Replacing residues in a nanobody against an archaeal DUF59 protein

The surface this nanobody covered was made of one face of a helix, several neighbouring strands and nearby loops. It belonged to the target, a DUF59 domain-containing protein from Archaea. All structures and outcomes here were computed, not measured, with each effect judged by comparing predicted interfaces.

Target sequence: MPASGMADRRLDKIRRRVATALSSWNDPHGHGPVTKTGALKGVDVDSNGEVKIAFTPSRPHCPCCLLDLAKMRKTLLQQKRVESVHIEVIGVLESSRWTKVINQ

Starting nanobody: EVQLQASGGGLVQAGGSLRLSCAASGSIVAFATMAWYRQSPGKERELVAKSTFLSTKYADSVKGRFTISNDAAKNTVDLQMNSLKPEDTAVYYCNALALVNDGGDVAFADVWGQGTQVTVSS

The two are predicted to dock like this:
């Protein structure tokens, strides 16, 4: 169902900011932007500025990938009208533990 | 350039089952939501099931009978429809909100598939 005109425009602006931030975020192991590596599995943005991302790290045994995700979360939180960011780590061993650590 | 193709409709007796499938193609970076809607004759299109990677929502009229699921390997979203009733007769449409790469520009797109007819006879 389409949202109201005011809510649609606000949501569109948040979506554009999130898309831009993600397309500018390079994989820490030199594989280019996370939007091209296949690591980004899902992105949900609502009109309240709550951002939820599903992500599979390229090297799940490497702490630098998870530190980088924590930095990505903070960068997304700095975007205008983004009120919360949750990154769900999926598709790797210890996914729930890493999800907990990243979102602290 | 992102396209959704719905399939699996048909004619079935009341109490029977059907499985609808929605295949996505094109330069998809990530899905935000995937959904099935339906439109019965003389009625407005209504949400049947909606899925994100964190949650699933169903219309009250289909809870317990329909299941939405995805298959990442096939890039499909399926709707398993059990215990079908004549009231489920409708054209079913799949829909996705996805982050797409359009010639280097990464943006969200709202994409609809063609409808597939489901007819449930009593």
């Amino acid at each position: 169902m389409p949202a109201s005109g005011m809510a649609d425009r606000r949501l569109d602006k948040i979506r554009r900011r999130v898309a831009t931030a993600l397309s500018s975020w390079n994989d820490p192991h030199g594989h280019g932007p996370v939007t091209k590596t296949g690591a980004l599995k899902g992105v949900d943005v609502d009109s309240n500025g709550e951002v939820k991302i599903a992500f599979t790290p390229s090297r799940p045994h490497c702490p630098c990938c998870l530190l980088d995700l924590a930095k990505m979360r903070k960068t997304l939180l700095q975007q205008k009208r983004v009120e919360s960011v949750h990154i769900e780590v999926i598709g790797v061993l210890e996914s729930s533990r890493w999800t907990k650590v990243i979102n602290q | 350039e992102v396209q959704l193709q719905a399939s699996g409709g048909g004619l079935v007796q009341a109490g029977g089952s059907l499985r609808l499938s929605c295949a996505a193609s094109g330069s998809i970076v990530a899905f935000a939501t995937m959904a099935w809607y339906r439109q019965s004759p003389g009625k407005e299109r209504e949400l049947v099931a909606k899925s994100t990677f964190l949650s699933t929502k169903y219309a009250d009229s289909v809870k317990g009978r329909f299941t939405i699921s995805n298959d990442a390997a096939k890039n499909t979203v399926d709707l398993q429809m059990n215990s079908l009733k004549p009231e489920d007769t409708a054209v079913y449409y799949c829909n996705a909100l996805a982050l797409v790469n359009d010639g280097g520009d990464v943006a969200f797109a709202d994409v609809w598939g063609q409808g597939t007819q489901v007819t449930v006879s009593s």

Residues are numbered sequentially along each chain, without an antibody numbering scheme. Every replacement was made in the binder, and each round was compared with the template, meaning the best design up to that point.

Round 1 made the replacement A32S in CDR1, the first binding loop, where the alanine only grazed the target's V43 and D44. With A32S, the predicted association seemed to improve. The serine hydrogen-bonded to the backbone of V43 and to D44, and the binder's F53 gained contact with V43. A hydroxyl adds little bulk, which probably let it reach these polar partners without crowding the strand. S32 entered the template.

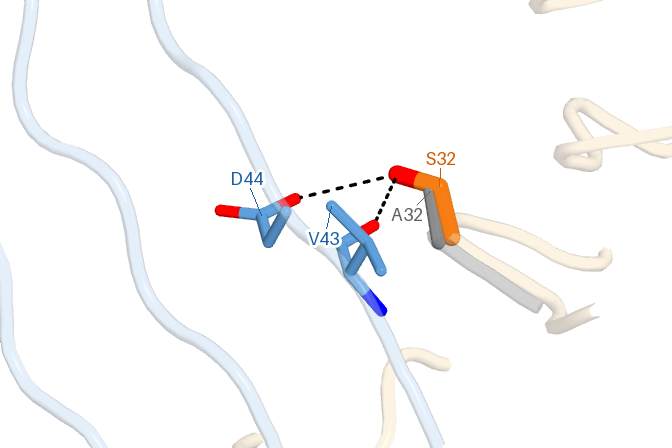
A32S is shown beside target V43 and D44, with the old side chain in gray, the new one in orange and the target's residues in blue. Here and below, any dashes link polar atoms that lie close in one sampled model; some don't hold up in repeat predictions, and the text doesn't count them.

Round 2 tried T33Q next door, where the threonine made faint contact with target D44. The prediction placed it about level with the template, which was kept. The glutamine did form a hydrogen bond to D44, but such a bond may only just repay the cost of displacing water and fixing a flexible side chain.

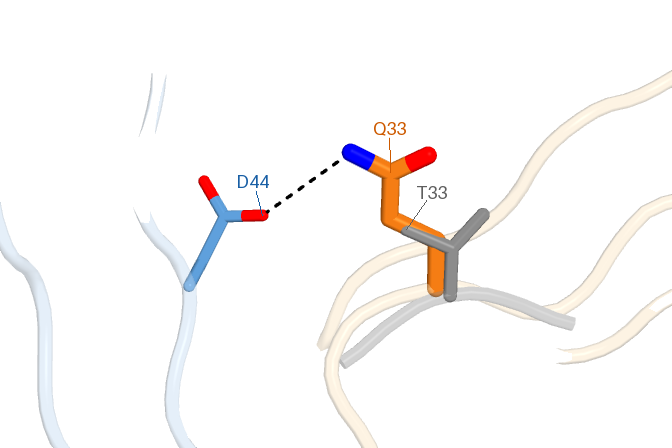
T33Q is shown with target D44.

Round 3 combined S32R, F53Y and V106I. S32 held its hydrogen bonds, F53 in CDR2 lay against target G42, V43, K52, I53 and A54, and V106 in CDR3 touched target S23 and T35. Predicted binding got much worse. The arginine merely brushed target K41 and G42, the tyrosine sat against K41, A54 and I90, and the isoleucine kept only S23. The binder's F31 also lost its backbone hydrogen bond to target V43, suggesting that CDR1 had loosened from the strand.

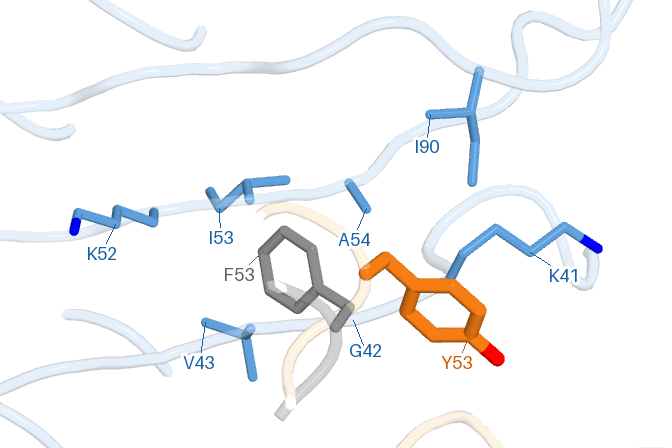
F53Y is shown among target K41, G42, V43, K52, I53, A54 and I90.

Round 4 brought S32Y together with L99V and N101R in CDR3. Besides the serine's bonds, this involved L99's contact with target A19 and N101's slight contact with target K36. The set rendered the binder far less potent in the prediction, and the model could no longer place it reliably. A bulky ring at 32 or a positive charge near K36 could have been responsible, but the causes could not be separated.

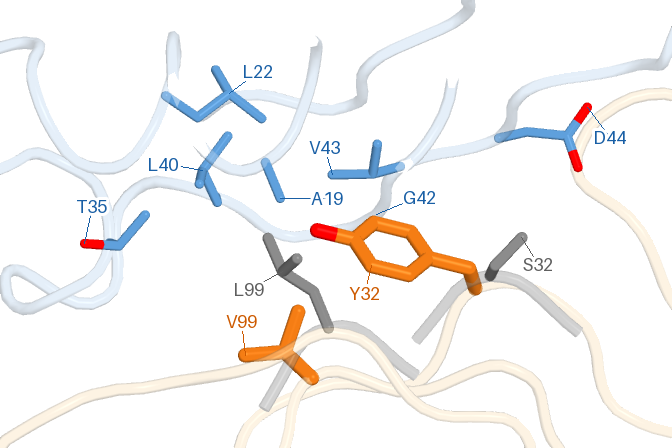
S32Y and L99V are overlaid on the earlier design's pose, near target A19, V43 and D44.

Round 5 tested F108R alone. This CDR3 phenylalanine rested on the target's helix at R15 and A19 and on its strand at V43. For F108R, computed binding was far lower, with no dependable pose. Arginine would bring a positive charge to a largely nonpolar spot beside R15, a plausible reason for the loss.

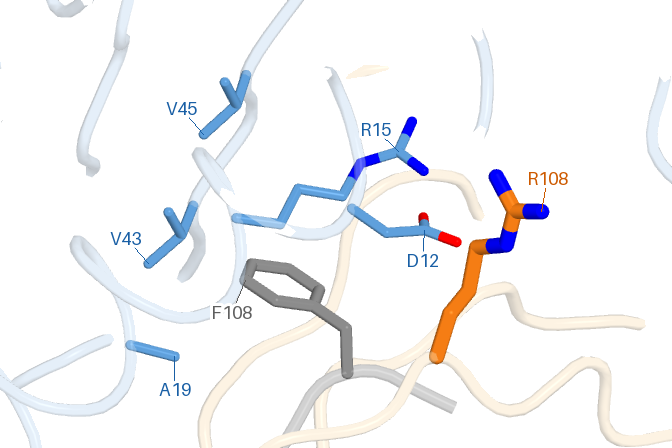
F108R is shown with target D12, R15, A19, V43 and V45.

Round 6 joined F31D, S32N and V106I. F31 and S32 both bonded to the backbone of target V43, and V106 touched target S23 and T35. With these replacements, the modelled association seemed to deteriorate. The backbone bond from position 31 moved to target K41, the asparagine found no stable partner, and the isoleucine kept only T35. The binder's T33 and K50 picked up target D44, but V29, A30 and L99 each lost a contact. CDR1 had apparently slipped along the strand.

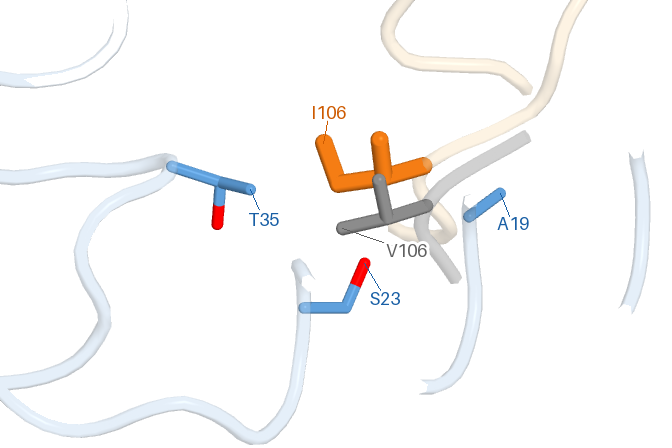
V106I is shown with target A19, S23 and T35.

Round 7 tried F108M, exchanging the ring that touched target R15, A19 and V43 for a flexible nonpolar chain. The prediction put it far below the template. Methionine kept R15 and V43 and reached target V45, but lost A19. Hydrophobicity alone was apparently insufficient, and the broad, rigid shape of the ring probably mattered.

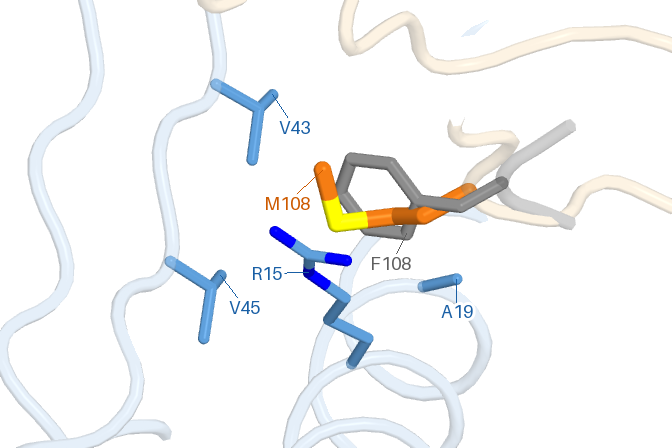
F108M is shown with target R15, A19, V43 and V45.

Round 8 combined S32K, T33S and L97T. S32 bonded to target V43 and D44, T33 grazed D44, and L97 in CDR3 leaned on target R15. Here, predicted binding got worse. The lysine formed a salt bridge with D44 but also came close to the positive R15. S33 had no lasting contact, and T97 scarcely reached R15. The salt bridge may have been outweighed by repulsion and the lost hydrogen bonds and packing.

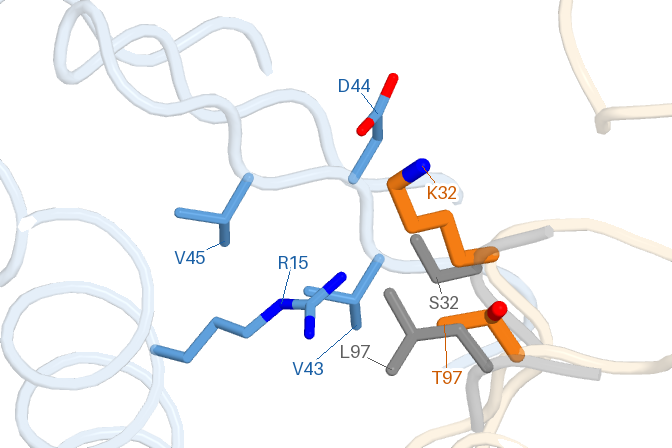
S32K and L97T are shown with target R15, V43, D44 and V45.

Round 9 made S32A, F53W and N101I, replacing the hydrogen-bonding serine, the ring lying across the target's strands and the asparagine near target K36. These rendered the binder less potent in the model. Tryptophan kept most of the old contacts, trading target V43 for E88, while isoleucine only skimmed target T35 and K36. Alanine undid the hydrogen bonds from round 1, which likely explained at least part of the decline.

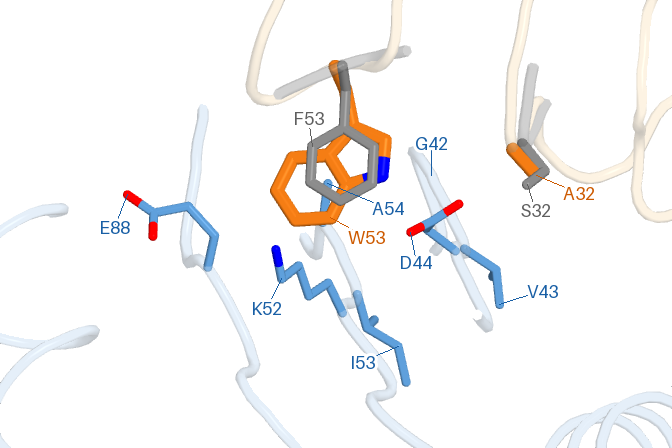
F53W and S32A are shown with target G42, V43, D44, K52, I53, A54 and E88.

Round 10 tested A30Y in CDR1, where the alanine fitted against target L40 and G42. For A30Y, expected binding was much lower, and no convincing pose emerged. Glycine lets a partner come very close to the backbone, so there was probably no room for a tyrosine ring.

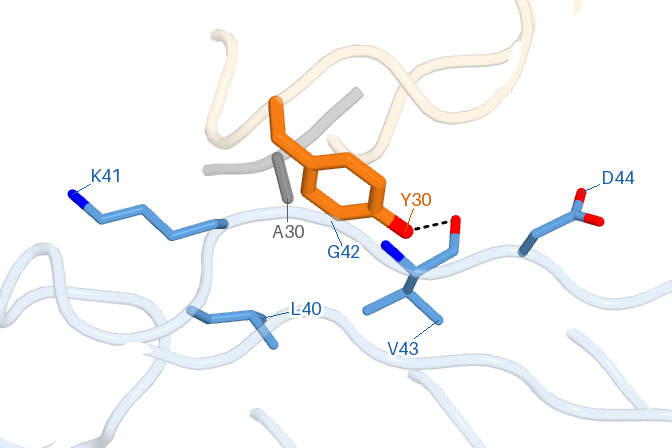
A30Y is shown with target L40, K41, G42, V43 and D44.

Round 11 combined F53I, L54R and L99P. The binder's F53 covered the strands, its L54 touched target K52, and its L99 touched target A19. With these, the predicted association seemed to deteriorate sharply, leaving the pose uncertain. Removing the ring, putting arginine near a lysine and constraining CDR3 with proline could each have contributed.

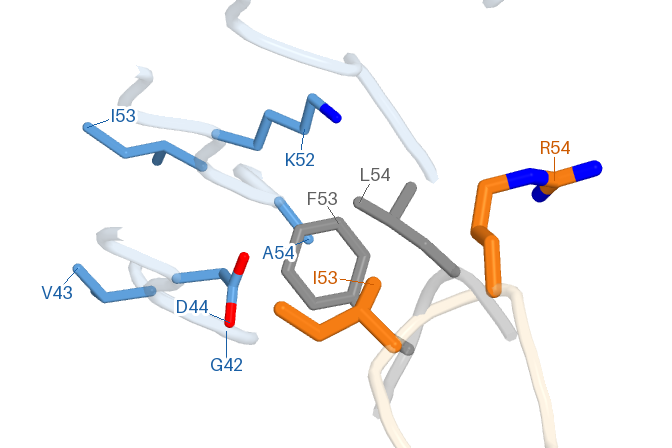
F53I and L54R are overlaid on the earlier design's pose, near target G42, V43, K52, I53 and A54.

Round 12 tried F53R alone, at the ring that spanned target G42, V43, K52, I53 and A54. The prediction ranked it below the template. Arginine retained only A54, suggesting that a slender, charged side chain was a poor substitute for an aromatic ring on this lysine-flanked patch.

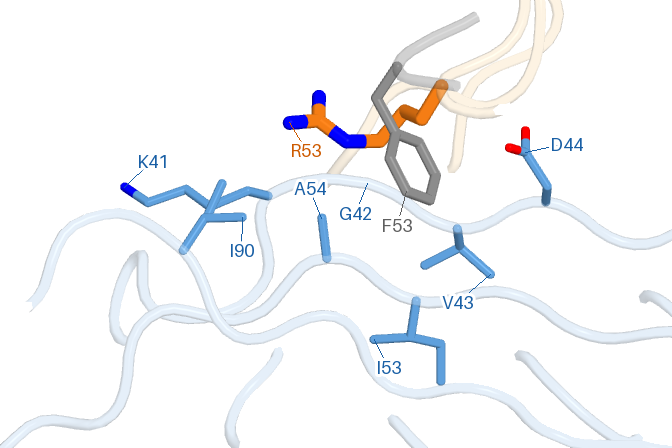
F53R is shown with target K41, G42, V43, D44, I53, A54 and I90.

Round 13 combined T33Q, N101D and A107D. The old residues made only light contact with target D44, K36 and A19, respectively. This time, predicted binding got better. Q33 hydrogen-bonded to D44, D101 formed a salt bridge with K36, and D107 settled against target R16 in another salt bridge. The binder's existing D105 also paired with R16, although V106 lost target T35. Since T33Q alone had been neutral, the aspartates were the likelier source of the gain, complementing the target's positive charges. All three replacements entered the template.

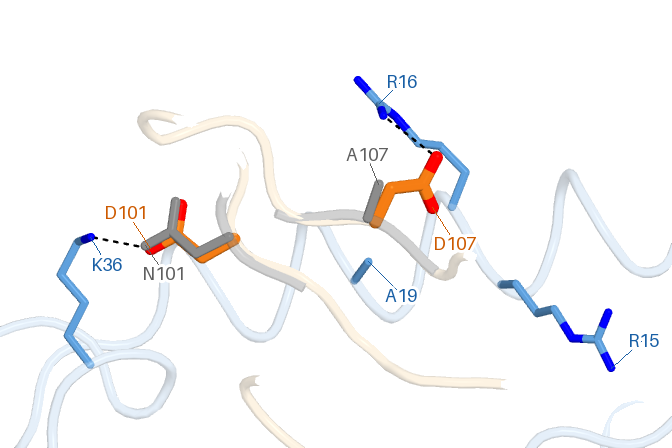
A107D and N101D are shown with target R15, R16, A19 and K36.

Round 14 made S32W, L54F and F108Y. S32 bonded to target V43 and D44, L54 touched target K52, and F108 sat on target R15, A19 and V43. The set rendered the binder less potent in the prediction, and the pose shifted. Tryptophan took over the F108 site, while Y108 moved to target R15 and R16 and hydrogen-bonded to target D12. F54 spread over the strands, but the binder's A30 and F31 lost their hold. The new contacts seemingly did not compensate for dislodging CDR1.

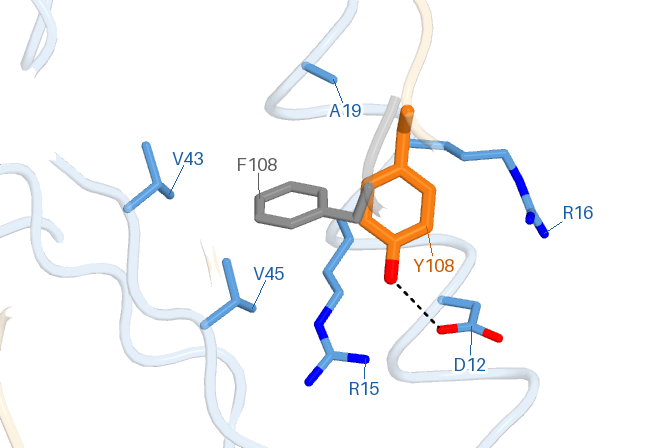
F108Y is shown with target D12, R15, R16, A19, V43 and V45.

Round 15 combined F53P, V106T and F108P, replacing the ring on the strands, the valine against target S23 and the ring on the helix. For this set, modelled binding was far lower, and no trustworthy pose was found. The prolines removed two broad contact surfaces and may also have distorted their loops.

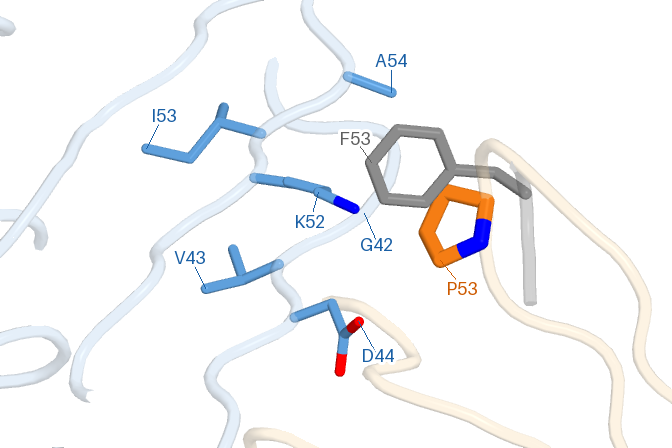
F53P is shown with target G42, V43, D44, K52, I53 and A54.

Round 16 brought together A30T, F53Y and L54F. A30 touched target L40 and G42, F53 lay across the strands, and L54 touched target K52. With these, the predicted association seemed to improve. T30 hydrogen-bonded to the backbone of target L40, K41 and G42 and also touched V43. Y53 lay on target A54 and I90, while F54 covered target K52, I53, A54 and E88. Threonine was probably compact enough to fit where tyrosine had not, and the two rings shared the strand surface. No single replacement could be credited, and all three entered the template.

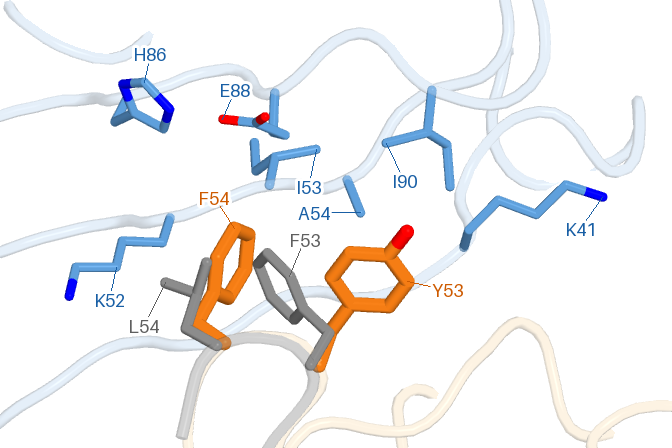
F53Y and L54F are shown with target K41, K52, I53, A54, H86, E88 and I90.

Round 17 tried D101E, D107G and F108L. The aspartates formed salt bridges with target K36 and R16, and F108 touched target R15, A19 and V43. The prediction placed the variant far below the template. Glutamate hardly reached K36, glycine gave up R16, and leucine kept only R15. The binder's T30 also lost its bonds to target L40 and G42. Even with its charge preserved, position 101 lost its salt bridge, so geometry probably mattered too.

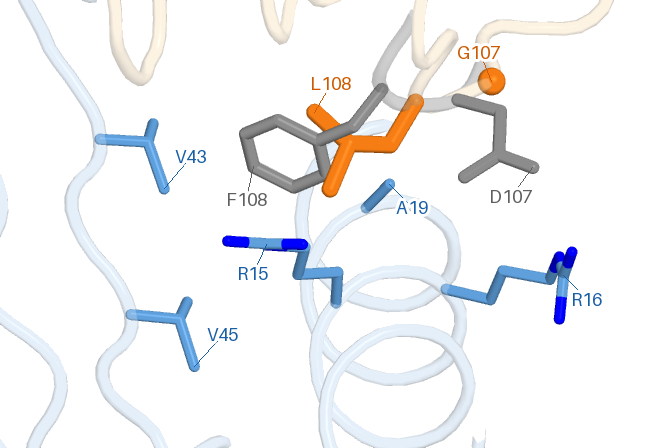
F108L and D107G are shown with target R15, R16, A19, V43 and V45.

Round 18 combined S32F, F54Y and V106I. S32 bonded to target V43 and D44, F54 covered target K52, I53, A54 and E88, and V106 touched target S23. Predicted binding got much worse. F32 pressed against target R15, V43 and V45, Y54 hydrogen-bonded to the backbone of target I53 and A54, and I106 kept S23. The binder's T30 lost its backbone bonds along with those of the serine, suggesting that bulk at 32 had pushed CDR1 out of place.

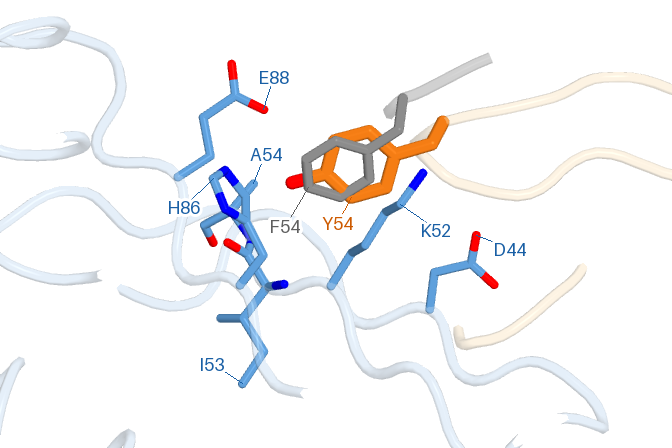
F54Y is shown with target D44, K52, I53, A54, H86 and E88.

The best design overall was the template from round 16, carrying A30T, A32S, T33Q, F53Y, L54F, N101D and A107D. Its predicted binding was far better than that of the starting nanobody, and its interface was modelled with confidence.

Final nanobody: EVQLQASGGGLVQAGGSLRLSCAASGSIVTFSQMAWYRQSPGKERELVAKSTYFSTKYADSVKGRFTISNDAAKNTVDLQMNSLKPEDTAVYYCNALALVDDGGDVDFADVWGQGTQVTVSS

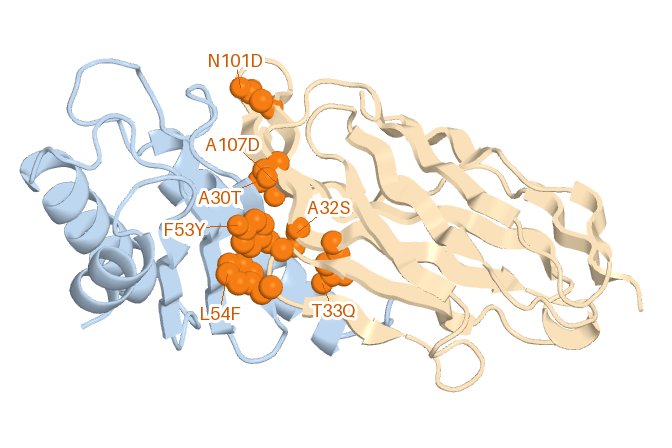
The final complex is shown with the target in pale blue, the binder in pale orange and the side chains that differ from the start as orange spheres.

The predictions favored a binder that held CDR1 close to the target's L40 to D44 stretch, with small hydroxyl side chains at 30 and 32 and a backbone hydrogen bond from 31. They favored aromatic rings at binder positions 53 and 54 over the strands, and phenylalanine at 108 between target R15, A19 and V43, supported by nonpolar residues at 97, 99 and 106. Aspartates at binder positions 101, 105 and 107 suited the target's K36 and R16. The support was firmest for S32, F108 and a ring at 53, which were tested singly, while most other preferences came from combinations. The predictions argued against bulk at 30 or 32, arginine at 53 or 108, exchanging F108 for an aliphatic side chain or proline, and new contacts that came at the cost of CDR1's hydrogen bonds to the target's backbone.